# Shaping a minibinder against a MarR family repressor

The target is a MarR family transcriptional repressor of the 2-MHQ and catechol resistance regulon, from Abyssicoccus albus. Its site combines hydrophobic helical surface with basic residues on neighboring strands and loops.

Target sequence: MSEEKSLKSWVILSRAFHAVEKKTAEDIRQYGVSPTEFGVLELLYHKGKQPIQKIAQSILLTSGSMTYVIQKLEKEGYIRKSVCENDKRVTYIKLSTKGLLLIGEAFPKHAKAVNKIFENLTETEQVELQNLLKKVGKS

Starting binder, 65 residues: EPEYEFDEEDTVEAVAAVIRVLAKNNTDKKVLKHFYKAFVKFYKAKGGDPKLKKALKILKKAAGL

Every structure and outcome here is computed, and none is measured in a laboratory. Replacements are always in the binder, and each design is made from, and compared with, the best design so far.

## The binder's N-terminal loop and helices

Take lysine in place of Glu1, proline in place of Tyr4 and leucine in place of Phe35. Glu1 has no steady contact, Tyr4 lies against the target's Lys94 and Leu95, and Phe35 against its Tyr45 and Leu100. Is predicted binding better or worse?

Far worse, with no reliable placement. Losing two contacting rings is a plausible cause, though the replacements cannot be separated.

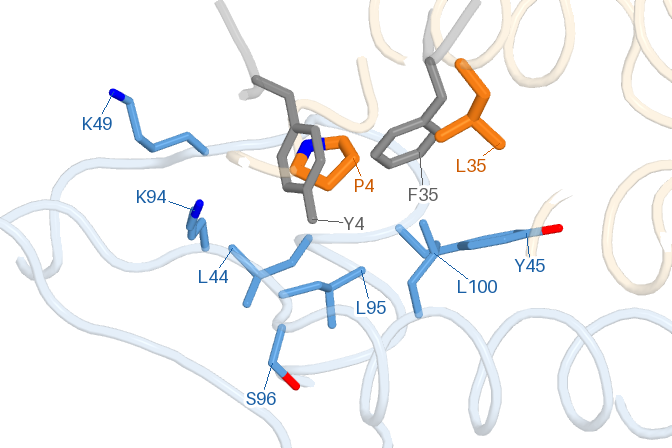
Proline at 4 and leucine at 35 overlaid near the target's Tyr45, Leu95 and Leu100, with old side chains gray, new ones orange and target residues blue. These views use one predicted model apiece and draw its polar contacts as dashes; the text counts only contacts that most of the models share.

Phe6 rests on the target's Leu100. Were the binder to carry arginine in place of Phe6, how would it fare?

Likely far worse. No dependable pose emerges, perhaps because a positive charge suits neither that leucine nor nearby Lys94.

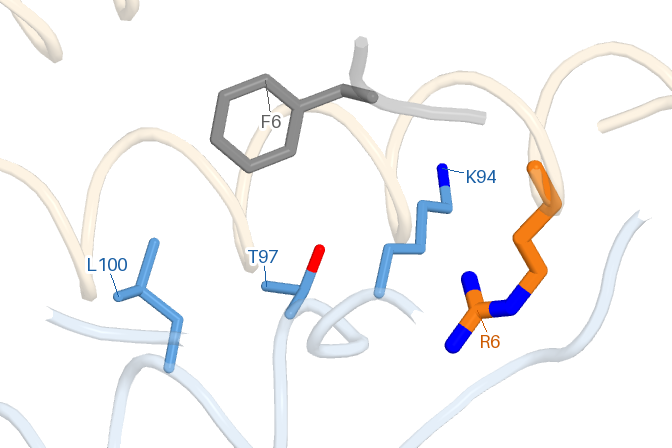
Arginine at 6 overlaid near the target's Lys94, Thr97 and Leu100.

Consider asparagine in place of Phe6, glutamine in place of Leu22 and threonine in place of Asn25. Phe6 covers the target's Leu100, Leu22 grazes its Tyr45 and Gly104, and Asn25 its Gly104, Glu105 and Pro108. What happens to the bound state?

It is predicted to be greatly destabilised, its geometry uncertain. Two hydrophobic side chains turn polar, which may weaken packing.

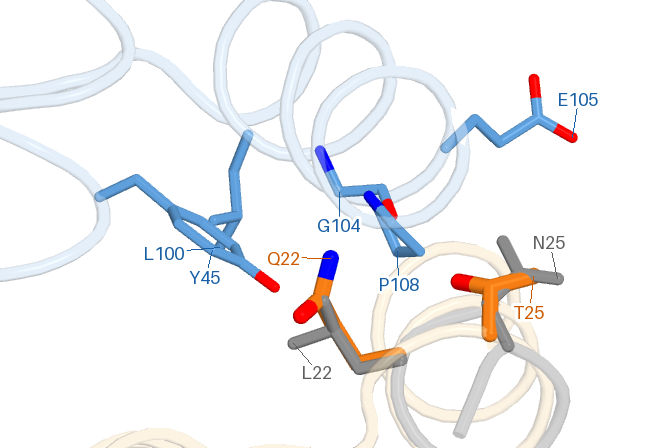
Glutamine at 22 and threonine at 25 overlaid near the target's Tyr45, Gly104 and Pro108.

Could tyrosine in place of Phe6, leucine in place of Val18 and tryptophan in place of Phe35 cost some grip? All three originals touch the target's Leu100, with Val18 also reaching Leu101 and Phe35 reaching Tyr45.

Yes, the predicted grip loosens sharply, leaving no trustworthy pose. Three larger side chains may crowd one patch.

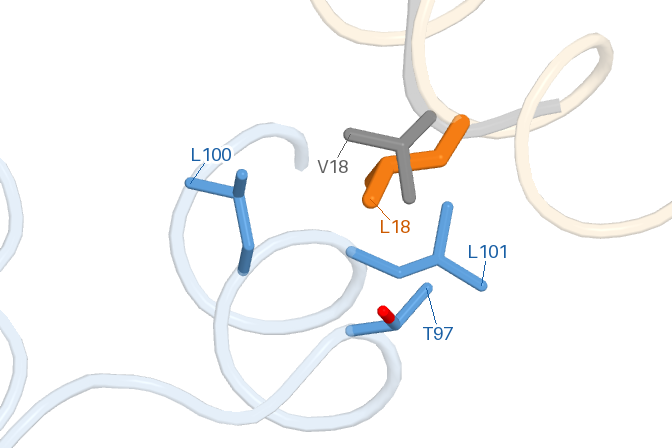
Leucine at 18 overlaid near the target's Thr97, Leu100 and Leu101.

Now take glutamate in place of Ala14, which brushes the target's Thr97, and tyrosine in place of Asp28, which has no steady partner. Does modelled binding improve or decline?

It improves, and both replacements carry forward. Glu14 packs against Thr97, while Tyr28 makes no steady contact here. The binder's loop also shifts, with Glu5 gaining a salt bridge to the target's Lys49 while backbone hydrogen bonds to Lys94 and Leu95 lapse. Glutamate's reach may help, but neither replacement is isolated.

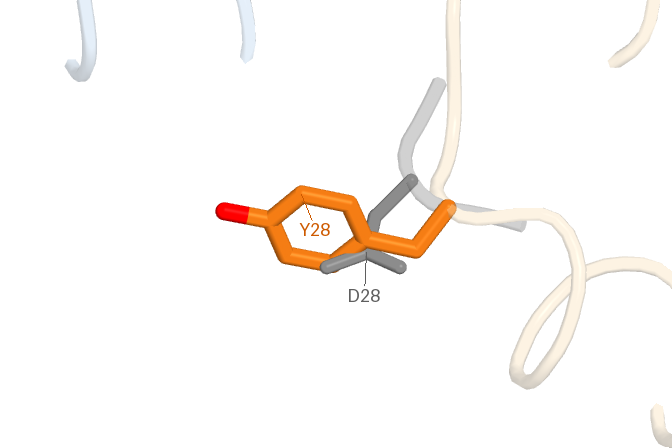
Tyrosine at 28, with no target residue close enough to draw.

How would the binder fare with phenylalanine in place of Glu14, which leans on the target's Thr97?

Likely far worse, with no credible pose. A rigid ring may not fit where small alanine and flexible glutamate do.

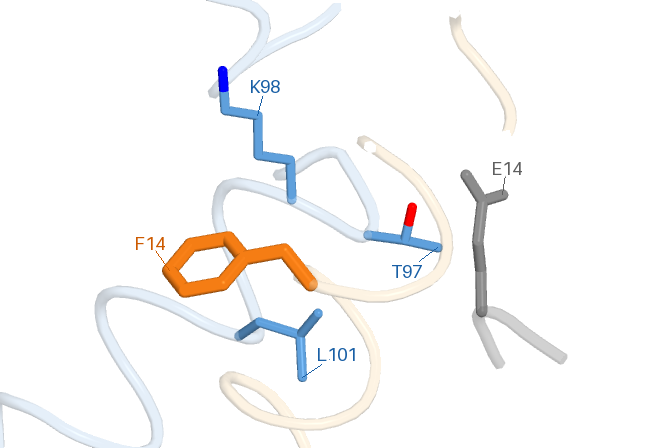
Phenylalanine at 14 overlaid near the target's Thr97, Lys98 and Leu101.

## Around the target's Lys49 and Arg80

Glu3 meets the target's Lys49 through packing, a salt bridge and a backbone hydrogen bond. How does tyrosine in place of Glu3 affect the bound state?

It is stabilised in the prediction, and Tyr3 stays. The tyrosine keeps the backbone bond, packs on the target's Lys47 and Gly48, and hydrogen-bonds to the backbone of Tyr45, His46 and Gly48. The binder's Glu1 takes over the salt bridge. A ring tipped with a hydroxyl probably suits this turn by packing and bonding at once.

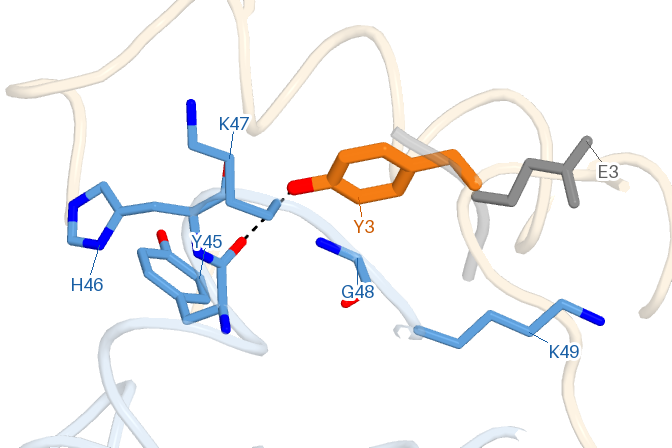
Tyrosine at 3 beside the target's Tyr45 through Lys49.

Could aspartate in place of Glu1, tyrosine in place of Asp10 and histidine in place of Leu32 loosen the hold? Glu1 pairs with the target's Lys49 and touches Cys84 and Tyr92, Asp10 pairs with its Arg80 and touches Thr97, and Leu32 has no steady contact.

Yes, the predicted hold is far weaker and the placement unreliable. Losing Asp10's charge may contribute, as might disturbing the binder's fold at Leu32.

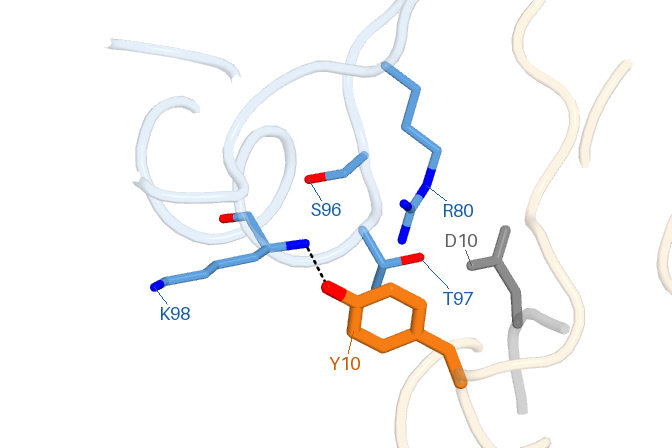
Tyrosine at 10 near the target's Arg80 and Thr97.

Take lysine in place of Tyr4, aspartate in place of Glu5 and tyrosine in place of Val31. Tyr4 packs on the target's Lys94, Leu95 and Leu100, Glu5 bonds to its Lys49 and Lys94, and Val31 touches its Tyr45 and His46. Is binding expected to be better or worse?

Far worse, without a convincing pose. One suspect is lysine, which trades a ring for positive charge on a basic surface.

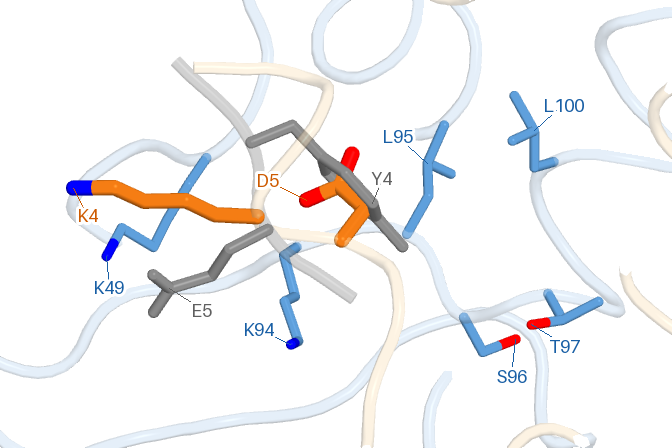
Lysine at 4 and aspartate at 5 near the target's Lys49, Lys94 and Leu100.

Glu9 has no steady partner. Were the binder to carry aspartate in place of Glu9, how would it compare?

Likely on par, so it is set aside. Asp9 forms a salt bridge with the target's Arg80, but the binder's Asp10 already pairs there, so another acid may add little.

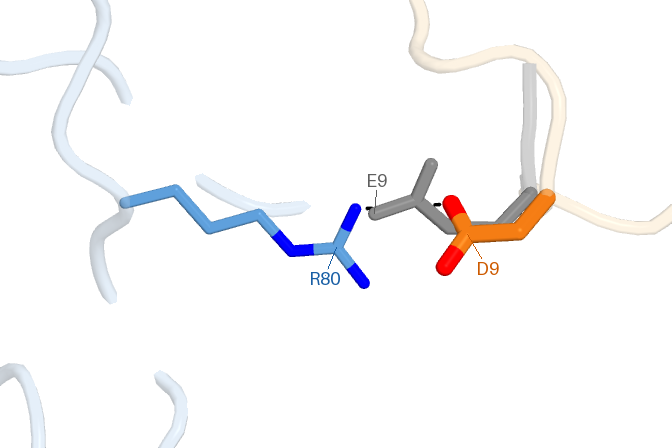
Aspartate at 9 beside the target's Arg80.

## The interface's outskirts

What does asparagine in place of the binder's Asp49, which makes no steady contact, do to the bound state?

The computed state is about unaltered, and Asp49 stays. Asparagine finds no partner either, so this charge probably matters little.

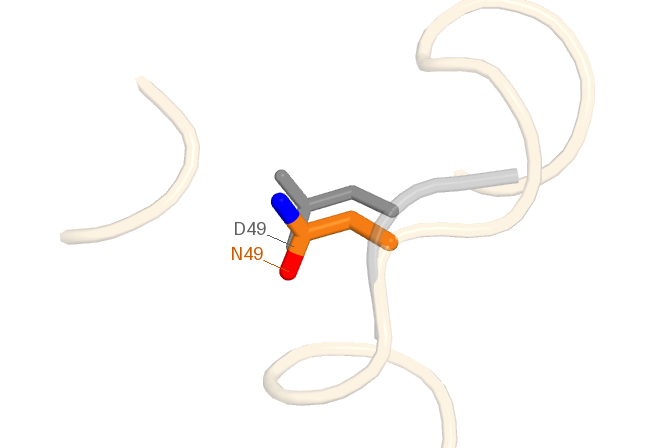
Asparagine at 49, with no target residue close enough to draw.

Could aspartate in place of Glu9, serine in place of Lys29 and phenylalanine in place of Leu59 cost some grip? None of the originals steadily touches the target.

No, the predicted grip tightens, and all three carry forward. Asp9 again pairs with the target's Arg80, and the binder's Thr27 now packs on the target's Phe107. Since Asp9 alone changes little, Ser29 or Phe59 probably contributes. Neither has a steady target contact, so the mechanism is unclear.

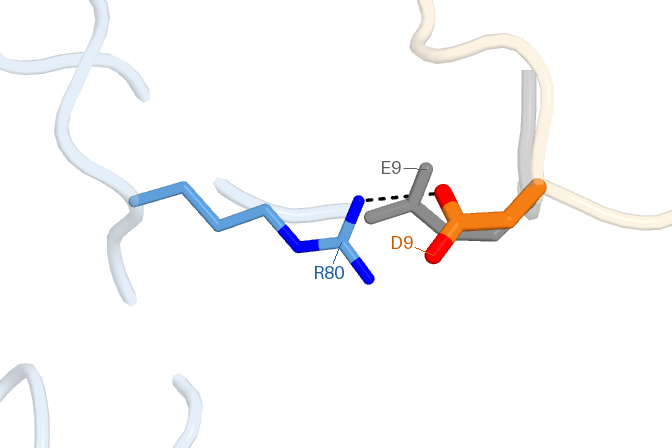
Aspartate at 9 near the target's Arg80.

## Along the binder's N-terminal loop

Phe6 now covers the target's Thr97 and Leu100. With methionine in place of Phe6, is modelled binding better or worse?

Worse. Methionine only skims the target's Lys94 and Thr97, and the binder's Asp10 loses its salt bridge to Arg80. With arginine also faring poorly, this suggests that a flat, hydrophobic ring matters here.

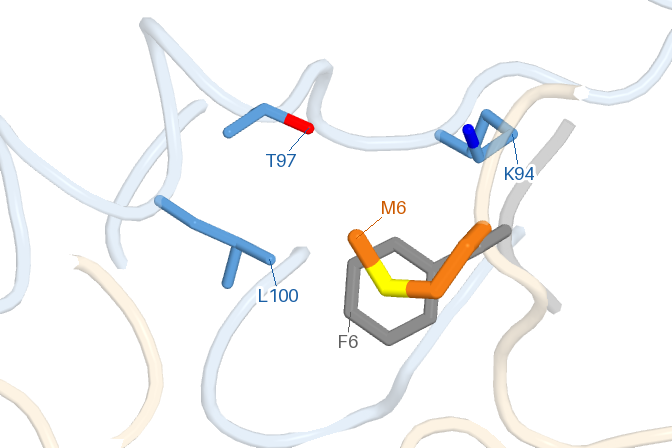
Methionine at 6 near the target's Lys94, Thr97 and Leu100.

Tyr3 packs and hydrogen-bonds along the target's turn from Tyr45 to Lys49. How would the binder fare with glutamate in place of Tyr3?

Likely worse. Glutamate hardly reaches Lys49, and the binder's Glu1 loses its salt bridge there. The reversal suggests that tyrosine anchors this end of the chain.

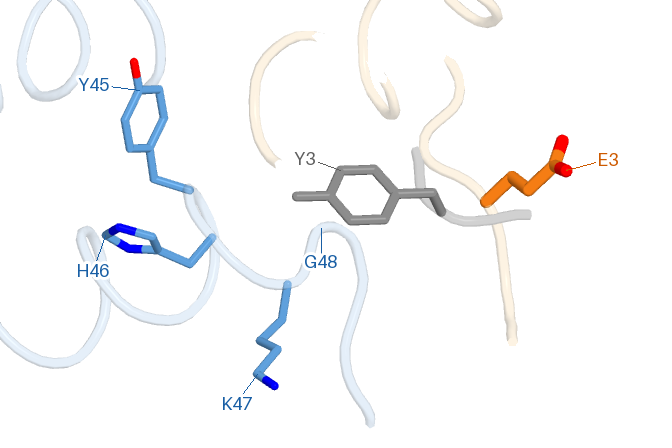
Glutamate at 3 near the target's Tyr45 through Gly48.

Consider leucine in place of Glu1, aspartate in place of Tyr4 and tyrosine in place of Phe6. Glu1 contacts the target's Lys49 and Tyr92, Tyr4 its Lys94, Leu95 and Leu100, and Phe6 its Thr97 and Leu100. How does the bound state respond?

It is heavily destabilised in the model, with no dependable pose. Added polarity beside Leu100 is one possible cause.

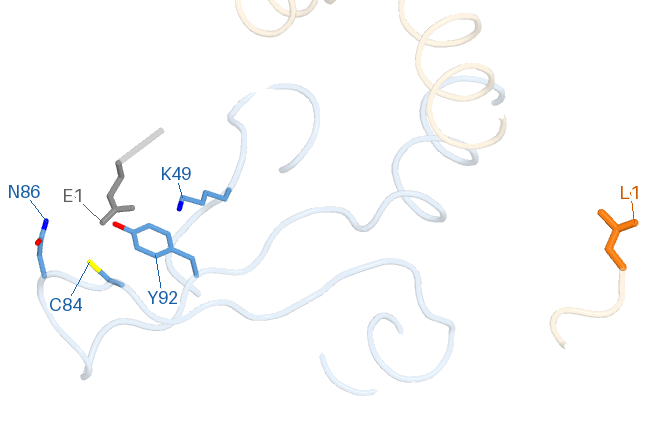
Leucine at 1 overlaid near the target's Lys49, Cys84 and Tyr92.

Could leucine in place of Tyr3 and glutamate in place of Tyr4 weaken the hold? The first ring lines the target's turn at Gly48, and the second its Lys94, Leu95 and Leu100.

Yes, the predicted hold weakens greatly. Leu3 sits against the target's Lys49 and Ser82, bonding to Lys49 through its backbone, while Glu4 makes only a backbone bond to Lys94. Without either ring, the loop apparently slips.

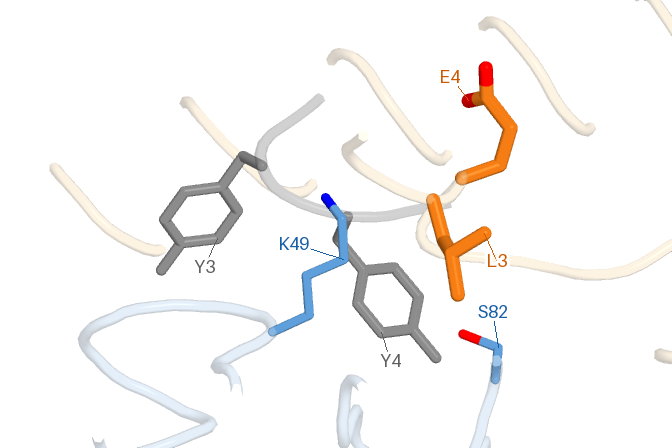
Leucine at 3 and glutamate at 4, with the old binder overlaid, near the target's Lys49 and Ser82.

Take leucine in place of Glu1 and tyrosine in place of Asp10, whose acids pair with the target's Lys49 and Arg80, respectively. Is predicted binding better or worse?

Far worse. Leu1 finds no steady partner, and Tyr10 packs on the target's Lys94 and bonds to Leu95's backbone. The binder's Tyr4 moves toward the target's Tyr45, where Tyr3 loses hydrogen bonds. The new ring may be displacing the loop.

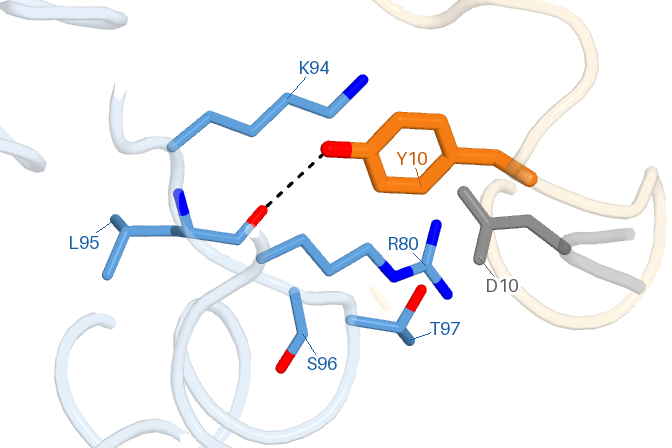
Tyrosine at 10 near the target's Arg80, Lys94 and Leu95.

Glu1 pairs with the target's Lys49 and touches Tyr92. Were the binder to carry arginine in place of Glu1, how would it fare?

Likely on par, so Glu1 stays. Arginine merely brushes Tyr92, which suggests that this terminal salt bridge is dispensable.

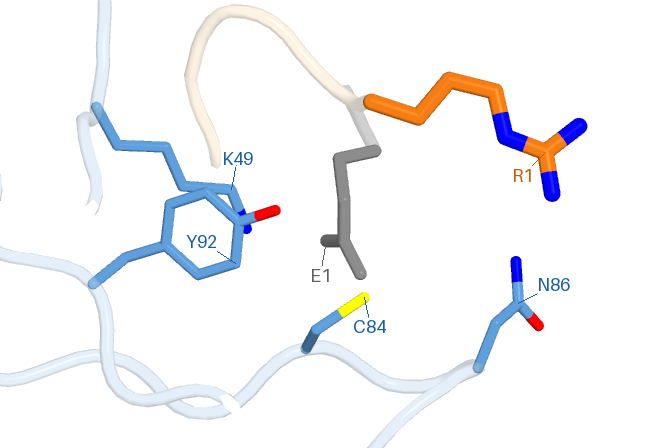
Arginine at 1 near the target's Lys49 and Tyr92.

## What the target wants

The overall best design carries Tyr3, Asp9, Glu14, Tyr28, Ser29 and Phe59. It is predicted to bind far better than the start, with a confidently modelled interface.

Final sequence: EPYYEFDEDDTVEEVAAVIRVLAKNNTYSKVLKHFYKAFVKFYKAKGGDPKLKKALKIFKKAAGL

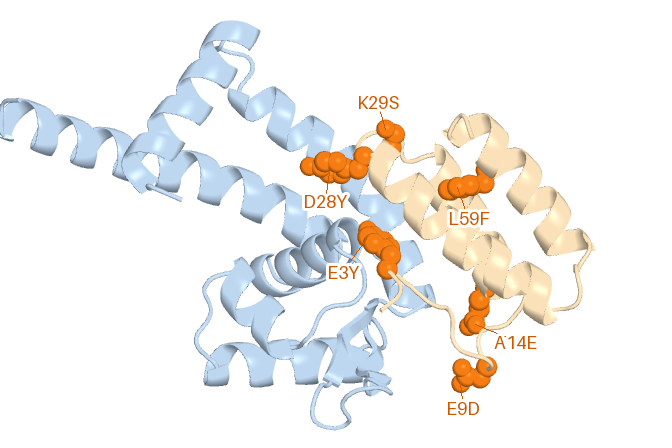
The final complex, with the target pale blue, the binder pale orange and changed side chains as orange spheres.

The predictions favor an N-terminal loop held by rings: Tyr3 bonding to the backbone of the target's turn at Gly48, and Tyr4 and Phe6 packing on its Leu100. Positions 3 and 6 have the clearest support, since Tyr4 changes only alongside other residues. The binder's Asp7, Asp9 and Asp10 supply acids for the target's Arg80, with Asp7 also reaching Lys94.

On the binder's helices, flexible Glu14 meets the target's Thr97, while hydrophobic Val18, Val21, Leu22, Val31 and Phe35 cover its Tyr45, Leu100 and Leu101. The binder's Thr27 and Tyr28 extend the final interface to the target's Phe107.

The predictions discourage giving up the loop's rings, putting phenylalanine at 14 and, less certainly, adding bulk at 10 or around the target's Leu100. They give little reward for salt bridges at positions 1 or 9 alone.